User: The target is ketosteroid isomerase from Bacteroidota.

Target sequence: MTAKELLLEYLQNIQNPQRVAELFAEDGAIELPYFKSVNIPPRYQGKKEIETFISDLLEQAPTFEFINIKVLIETPEQVFAEYEINTVFNGKPYKQLYMGRLVSKNGKIVLLREACDTVPIERLKN

Starting minibinder: MEEISEEEFEELVEKAENRYYAAAYEQLKEFKENAKGKGASDEILENVEELRQEYLRRFLEKLRQ

Advisor: All structures and changes in binding described here are computed, not measured.

User: What do Q27N and N34D do in the binder's second helix?

Advisor: The variant ranks better and becomes the baseline. N27 keeps the hydrogen bond to target R101 and adds bonds to R113, including its backbone, so the shorter amide may fit better. D34 bonds to target Q78 as N34 did. Neither swap is tested alone.

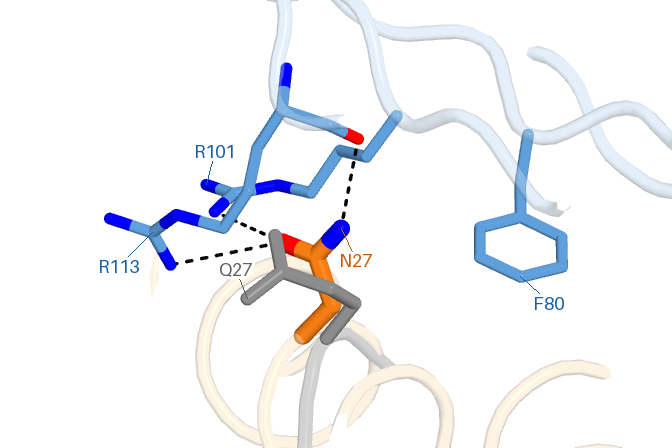
Q27N near target F80, R101 and R113, with the old side chain gray, the new one orange and target residues blue. Dashes in these pictures mark polar contacts in a single prediction; the discussion ignores those that don't recur across predictions.

User: What about Y20A with N47A?

Advisor: This ranks higher, and both swaps carry forward. In helix 2, Y20 lay against target M99, A115, C116 and D117, whereas alanine meets only C116. Binder N18 regains a hydrogen bond to target D117, perhaps because the ring is out of the way. Position 47 only grazes target I73 either way.

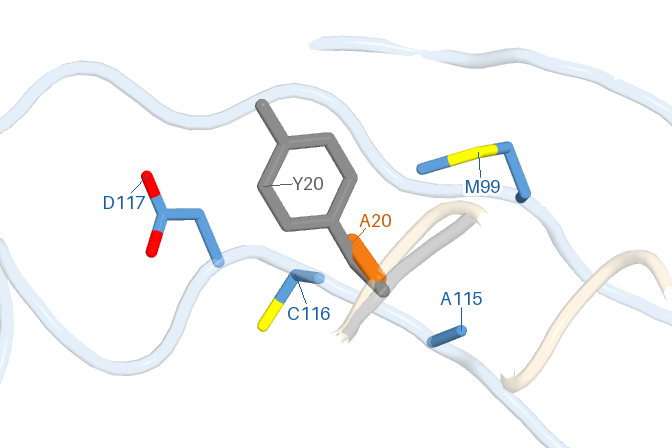
Y20A beside target M99, A115, C116 and D117.

User: And Y21N with F31D?

Advisor: The pair ranks far worse, so the baseline stays. Y21 rested on target M99, and F31 nestled among target I73, T75, Q78, V79, F80 and R101. The variant has no reliable modelled placement, but burying a charge in that largely nonpolar site is probably costly.

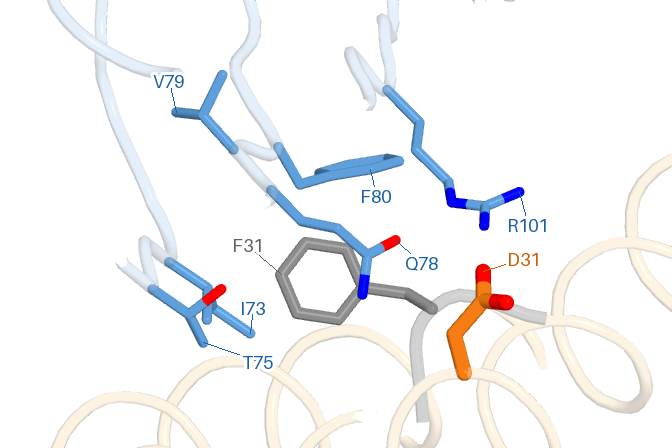
F31D overlaid on the baseline pose, near target I73, F80 and R101.

User: How do N18R, A24E, F31Y and L51H fare?

Advisor: They are predicted to be strongly deleterious. The old residues touched target D117, M99 and the patch around F80. With the new arrangement uncertain, I can only suspect that polar groups at 24, 31 and 51 suit these greasy surfaces poorly.

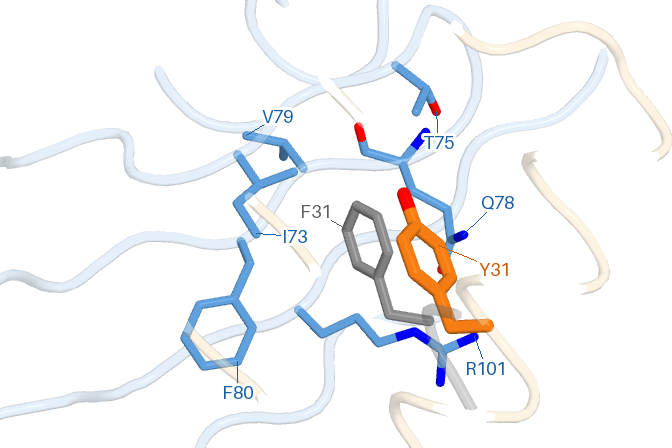
F31Y overlaid on the baseline pose, near target I73, Q78 and F80.

User: What happens with V13A, E17Y, A35T and V48A?

Advisor: The variant ranks much lower. The alanines withdraw from target Y34 and I73, which V13 in helix 1 and V48 in helix 3 had covered. Y17 gains packing against target V119 and T35 bonds to target Q78, but these gains apparently do not compensate.

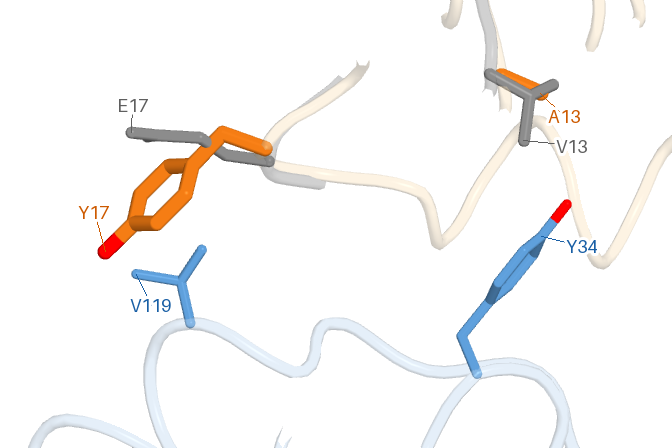
E17Y and V13A with target V119 and Y34.

User: Suppose the swaps are Y21V and L51V.

Advisor: That design is predicted to bind far more weakly. V21 scarcely reaches target M99, while V51 keeps target L72 and I73 but loses F80. Binder E26 also loses its bond to target Y34. Valine may be too short at either position.

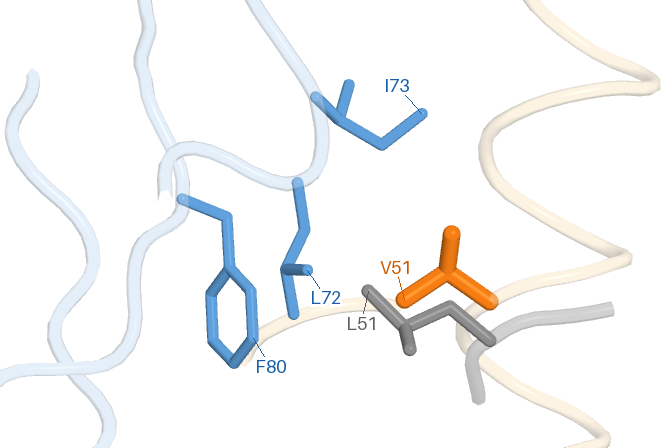
L51V beside target L72, I73 and F80.

User: What about the loop swaps E2I, E17R, N18D and A40Y?

Advisor: Together they rank better, giving a new baseline. Unlike alanine, Y40 reaches target T75, P76 and E77, hydrogen bonding to E77. R17 settles against target V119, which E17 only brushed. These gains may outweigh D18 trading a hydrogen bond to target D117 for a like-charge encounter. Position 2 has no lasting contact.

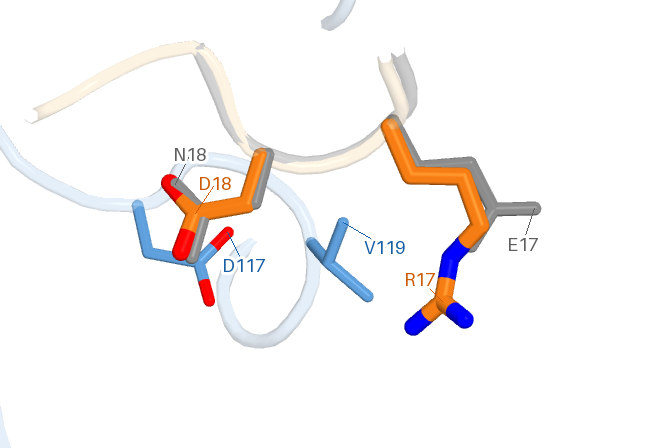
N18D and E17R with target D117 and V119.

User: How does R19K with E30L compare?

Advisor: It is predicted to be neutral and is not kept. K19 lies against target Y34 as arginine did. L30 gives up salt bridges to target R101 and R113 but touches R101, and new packing elsewhere in helix 2 may offset the loss.

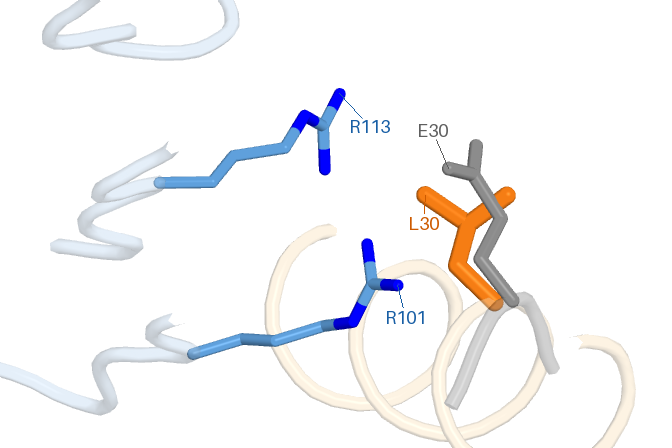
E30L beside target R101 and R113.

User: And R17Q, L28P, E30I and F31M?

Advisor: These rank far lower. The swaps replace residues that met target V119, F80, R101 and R113, and no dependable pose emerges. Proline lacks the backbone NH that helices use for hydrogen bonding, so it may disrupt helix 2, though losing the F31 ring could also matter.

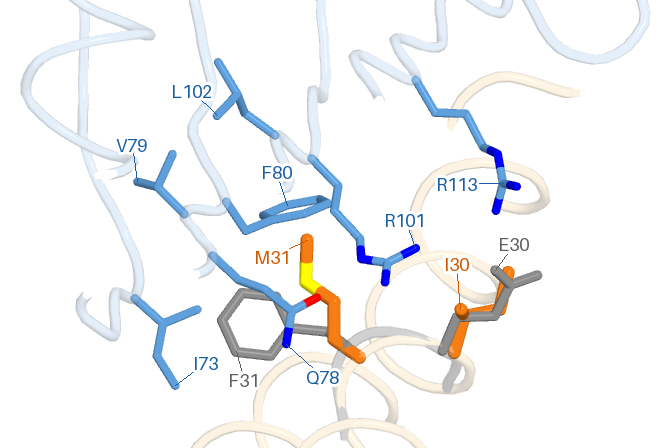
F31M and E30I overlaid on the baseline pose, near target F80, R101 and R113.

User: What do E26N, L28M, F31V and A35M give?

Advisor: A much worse ranking. V31 retains only target F80 and R101 from the phenylalanine's site, and N26 drops the bond to target Y34. Both methionines touch target F80, but that packing seems no substitute for what is lost.

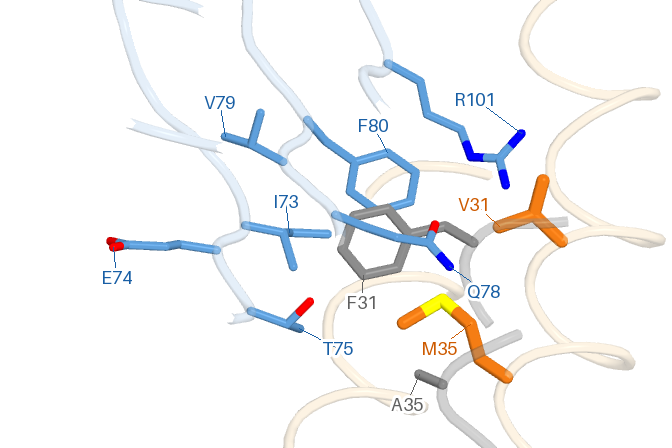
F31V and A35M near target I73, Q78, F80 and R101.

User: What about D18Y with A23L?

Advisor: The variant ranks lower. Y18 removes the like-charge pairing with target D117, and L23 adds target A115 to its contacts with P33 and Y34. Those changes alone do not explain the result. The added bulk may nudge the binder, since its V13 leaves target Y34 and its N27 loses a bond to target R113.

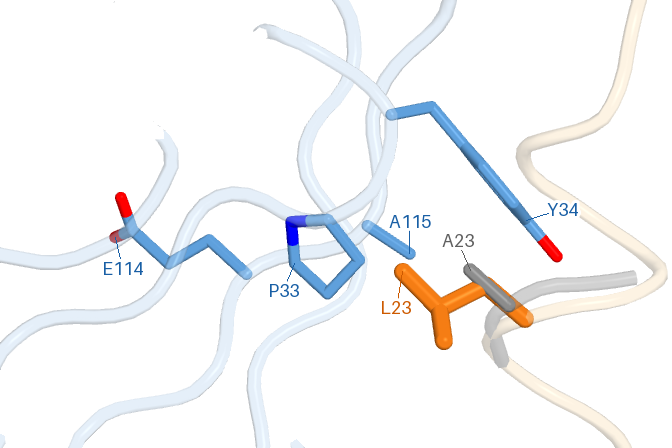
A23L among target P33, Y34, E114 and A115.

User: How about A23M, A24T, F31L and V48H?

Advisor: Binding is predicted to be much weaker. The alanines sat against target P33, Y34 and M99, while F31 and V48 shared target I73. Crowding or loss of the ring could be responsible, but the modelled complex is too uncertain to tell.

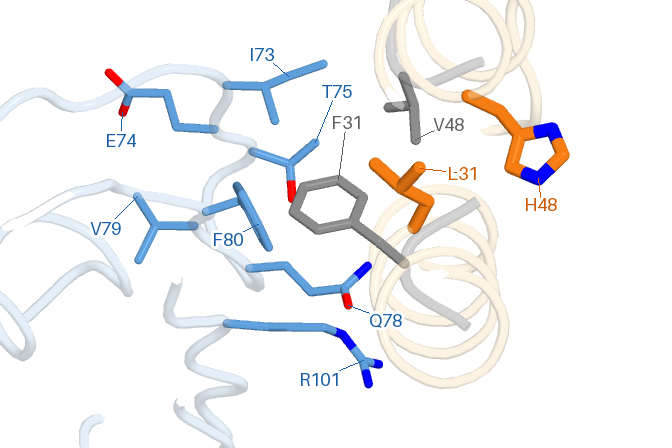
F31L and V48H overlaid on the baseline pose, near target I73, T75 and F80.

User: And E26A with L51I?

Advisor: This ranks about level with the baseline, which stays. A26 loses the bond to target Y34. I51 holds target L72 and I73 but not F80, while binder Y55 picks up L72. The Y21V and L51V variant lost those same Y34 and F80 contacts, so its decline may owe more to position 21 or valine's smaller size.

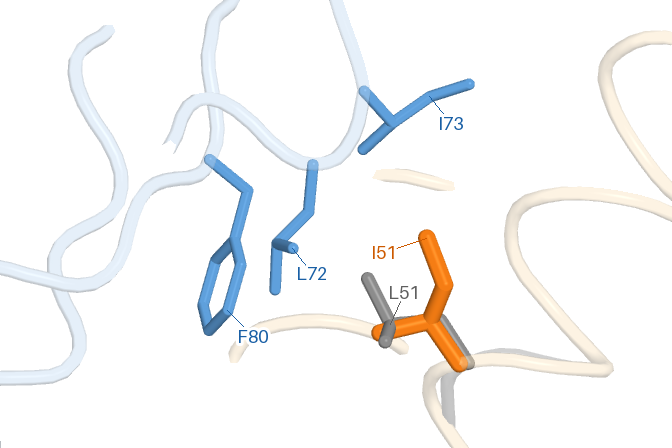
L51I beside target L72, I73 and F80.

User: What follows from R17G and A20Y?

Advisor: They are predicted to be strongly deleterious. G17 barely reaches target V119. Y20 spreads beyond target C116 to L97, Y98, M99 and A115, yet binder Y21, A23 and N27 each lose contact at points along the target. The ring may displace its neighbours, consistent with the earlier Y20A variant, although glycine could also loosen the loop.

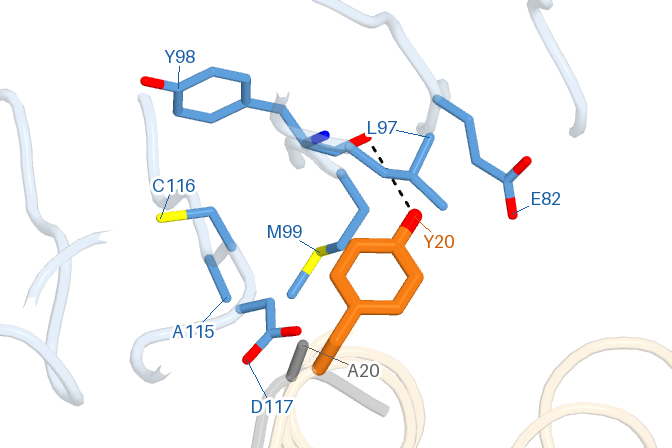
A20Y among target L97, Y98, M99, A115 and C116.

User: What about A20T, F31W, A35G and L51Q?

Advisor: The set ranks far worse. T20 adds bonds to the backbone of target C116 and D117, but W31 loses target T75 and the backbone bond to Q78. Q51 keeps only target I73, and G35 leaves the target and may weaken helix 2. No single cause can be isolated.

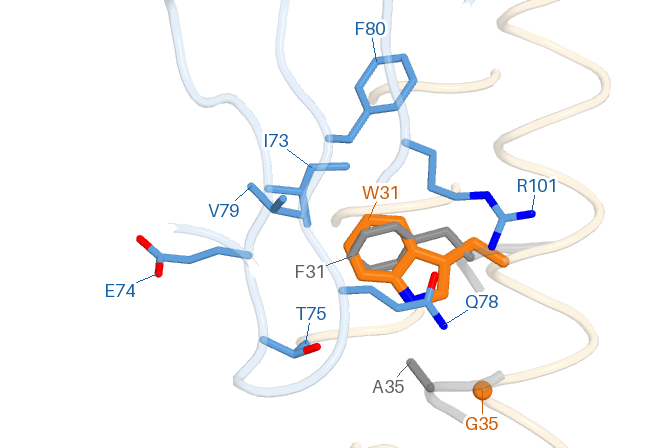
F31W and A35G near target I73, T75, Q78 and F80.

User: How do R17L and D34L do?

Advisor: The ranking is essentially unchanged, and neither is kept. L17 only skims target T118 and V119, and L34 touches target Q78 without the hydrogen bond. Both the arginine's packing and that bond appear dispensable.

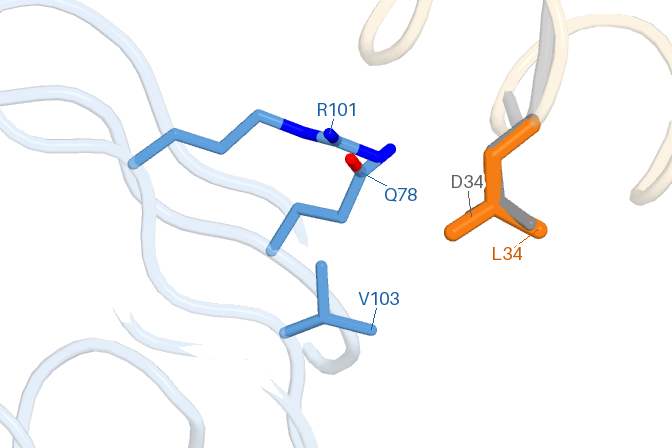
D34L with target Q78, R101 and V103.

User: And A24S with N27T?

Advisor: They are predicted to be neutral, leaving the baseline in place. S24 keeps target M99 and adds F80. T27 also meets F80 and still bonds to target R113, though no longer to its backbone or to R101. Compact polar side chains seem tolerated here.

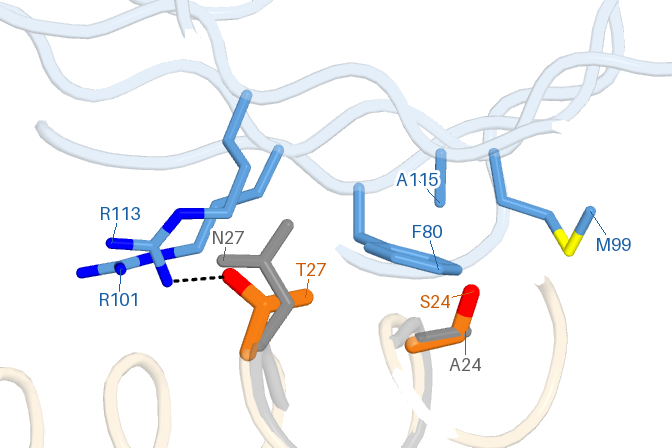
N27T and A24S near target F80, M99, R101 and R113.

User: What do F31N and I44L do?

Advisor: This variant ranks much lower. N31 merely brushes target I73, Q78 and R101, the binder shifts, and its Y40 loses packing against target E77. Position 44 makes only glancing contact before and after, so the missing ring is the likelier cause.

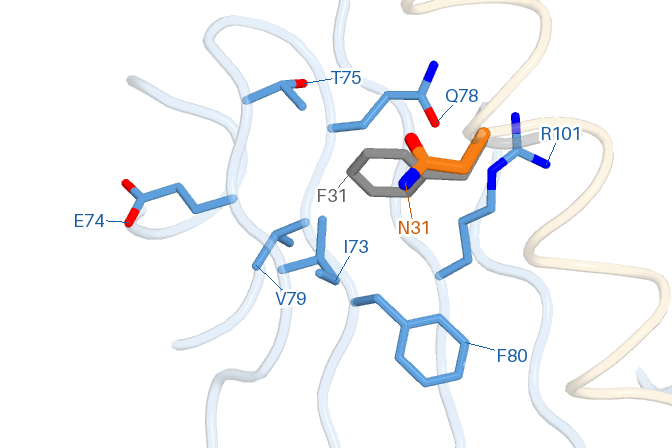
F31N near target I73, Q78, F80 and R101.

User: Which design is best overall, and what does this target want?

Advisor: The best carries E2I, E17R, N18D, Y20A, Q27N, N34D, A40Y and N47A, and ranks far better than the start.

Its sequence: MIEISEEEFEELVEKARDRAYAAAYENLKEFKEDAKGKGYSDEILEAVEELRQEYLRRFLEKLRQ

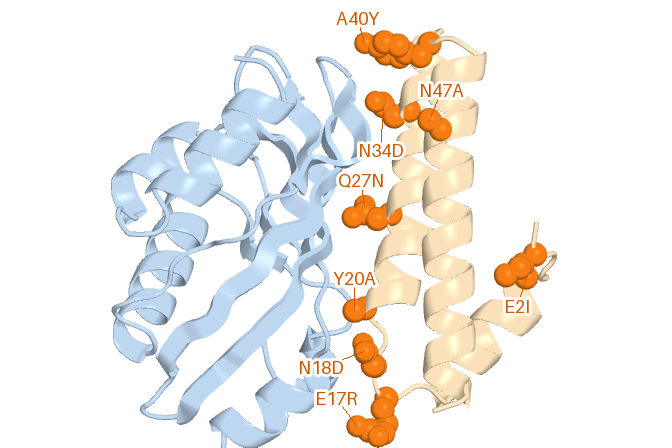
The final complex, with the target pale blue, the binder pale orange and side chains that differ from the start as orange spheres.

The predictions favor phenylalanine at binder position 31, set among target I73, V79, F80 and R101. Every variant replacing it ranks far worse, even with another aromatic residue, though each also carries other swaps. Around it they favor nonpolar L28, V48 and leucine or isoleucine at 51, with Y21 against target M99.

They also favor small residues at binder positions 20, 23 and 24, and a short hydrogen-bonding side chain at 27 facing target R113. Binder Y40 extends the interface to target T75 through E77, although its benefit is not isolated. The polar contacts of binder E26, E30 and D34 look replaceable.

The predictions argue against bulk at 20 or 23, proline within helix 2, and polar or much smaller residues in the binder's nonpolar cluster. A side chain that adds contacts may still be a poor trade if its neighbours lose theirs.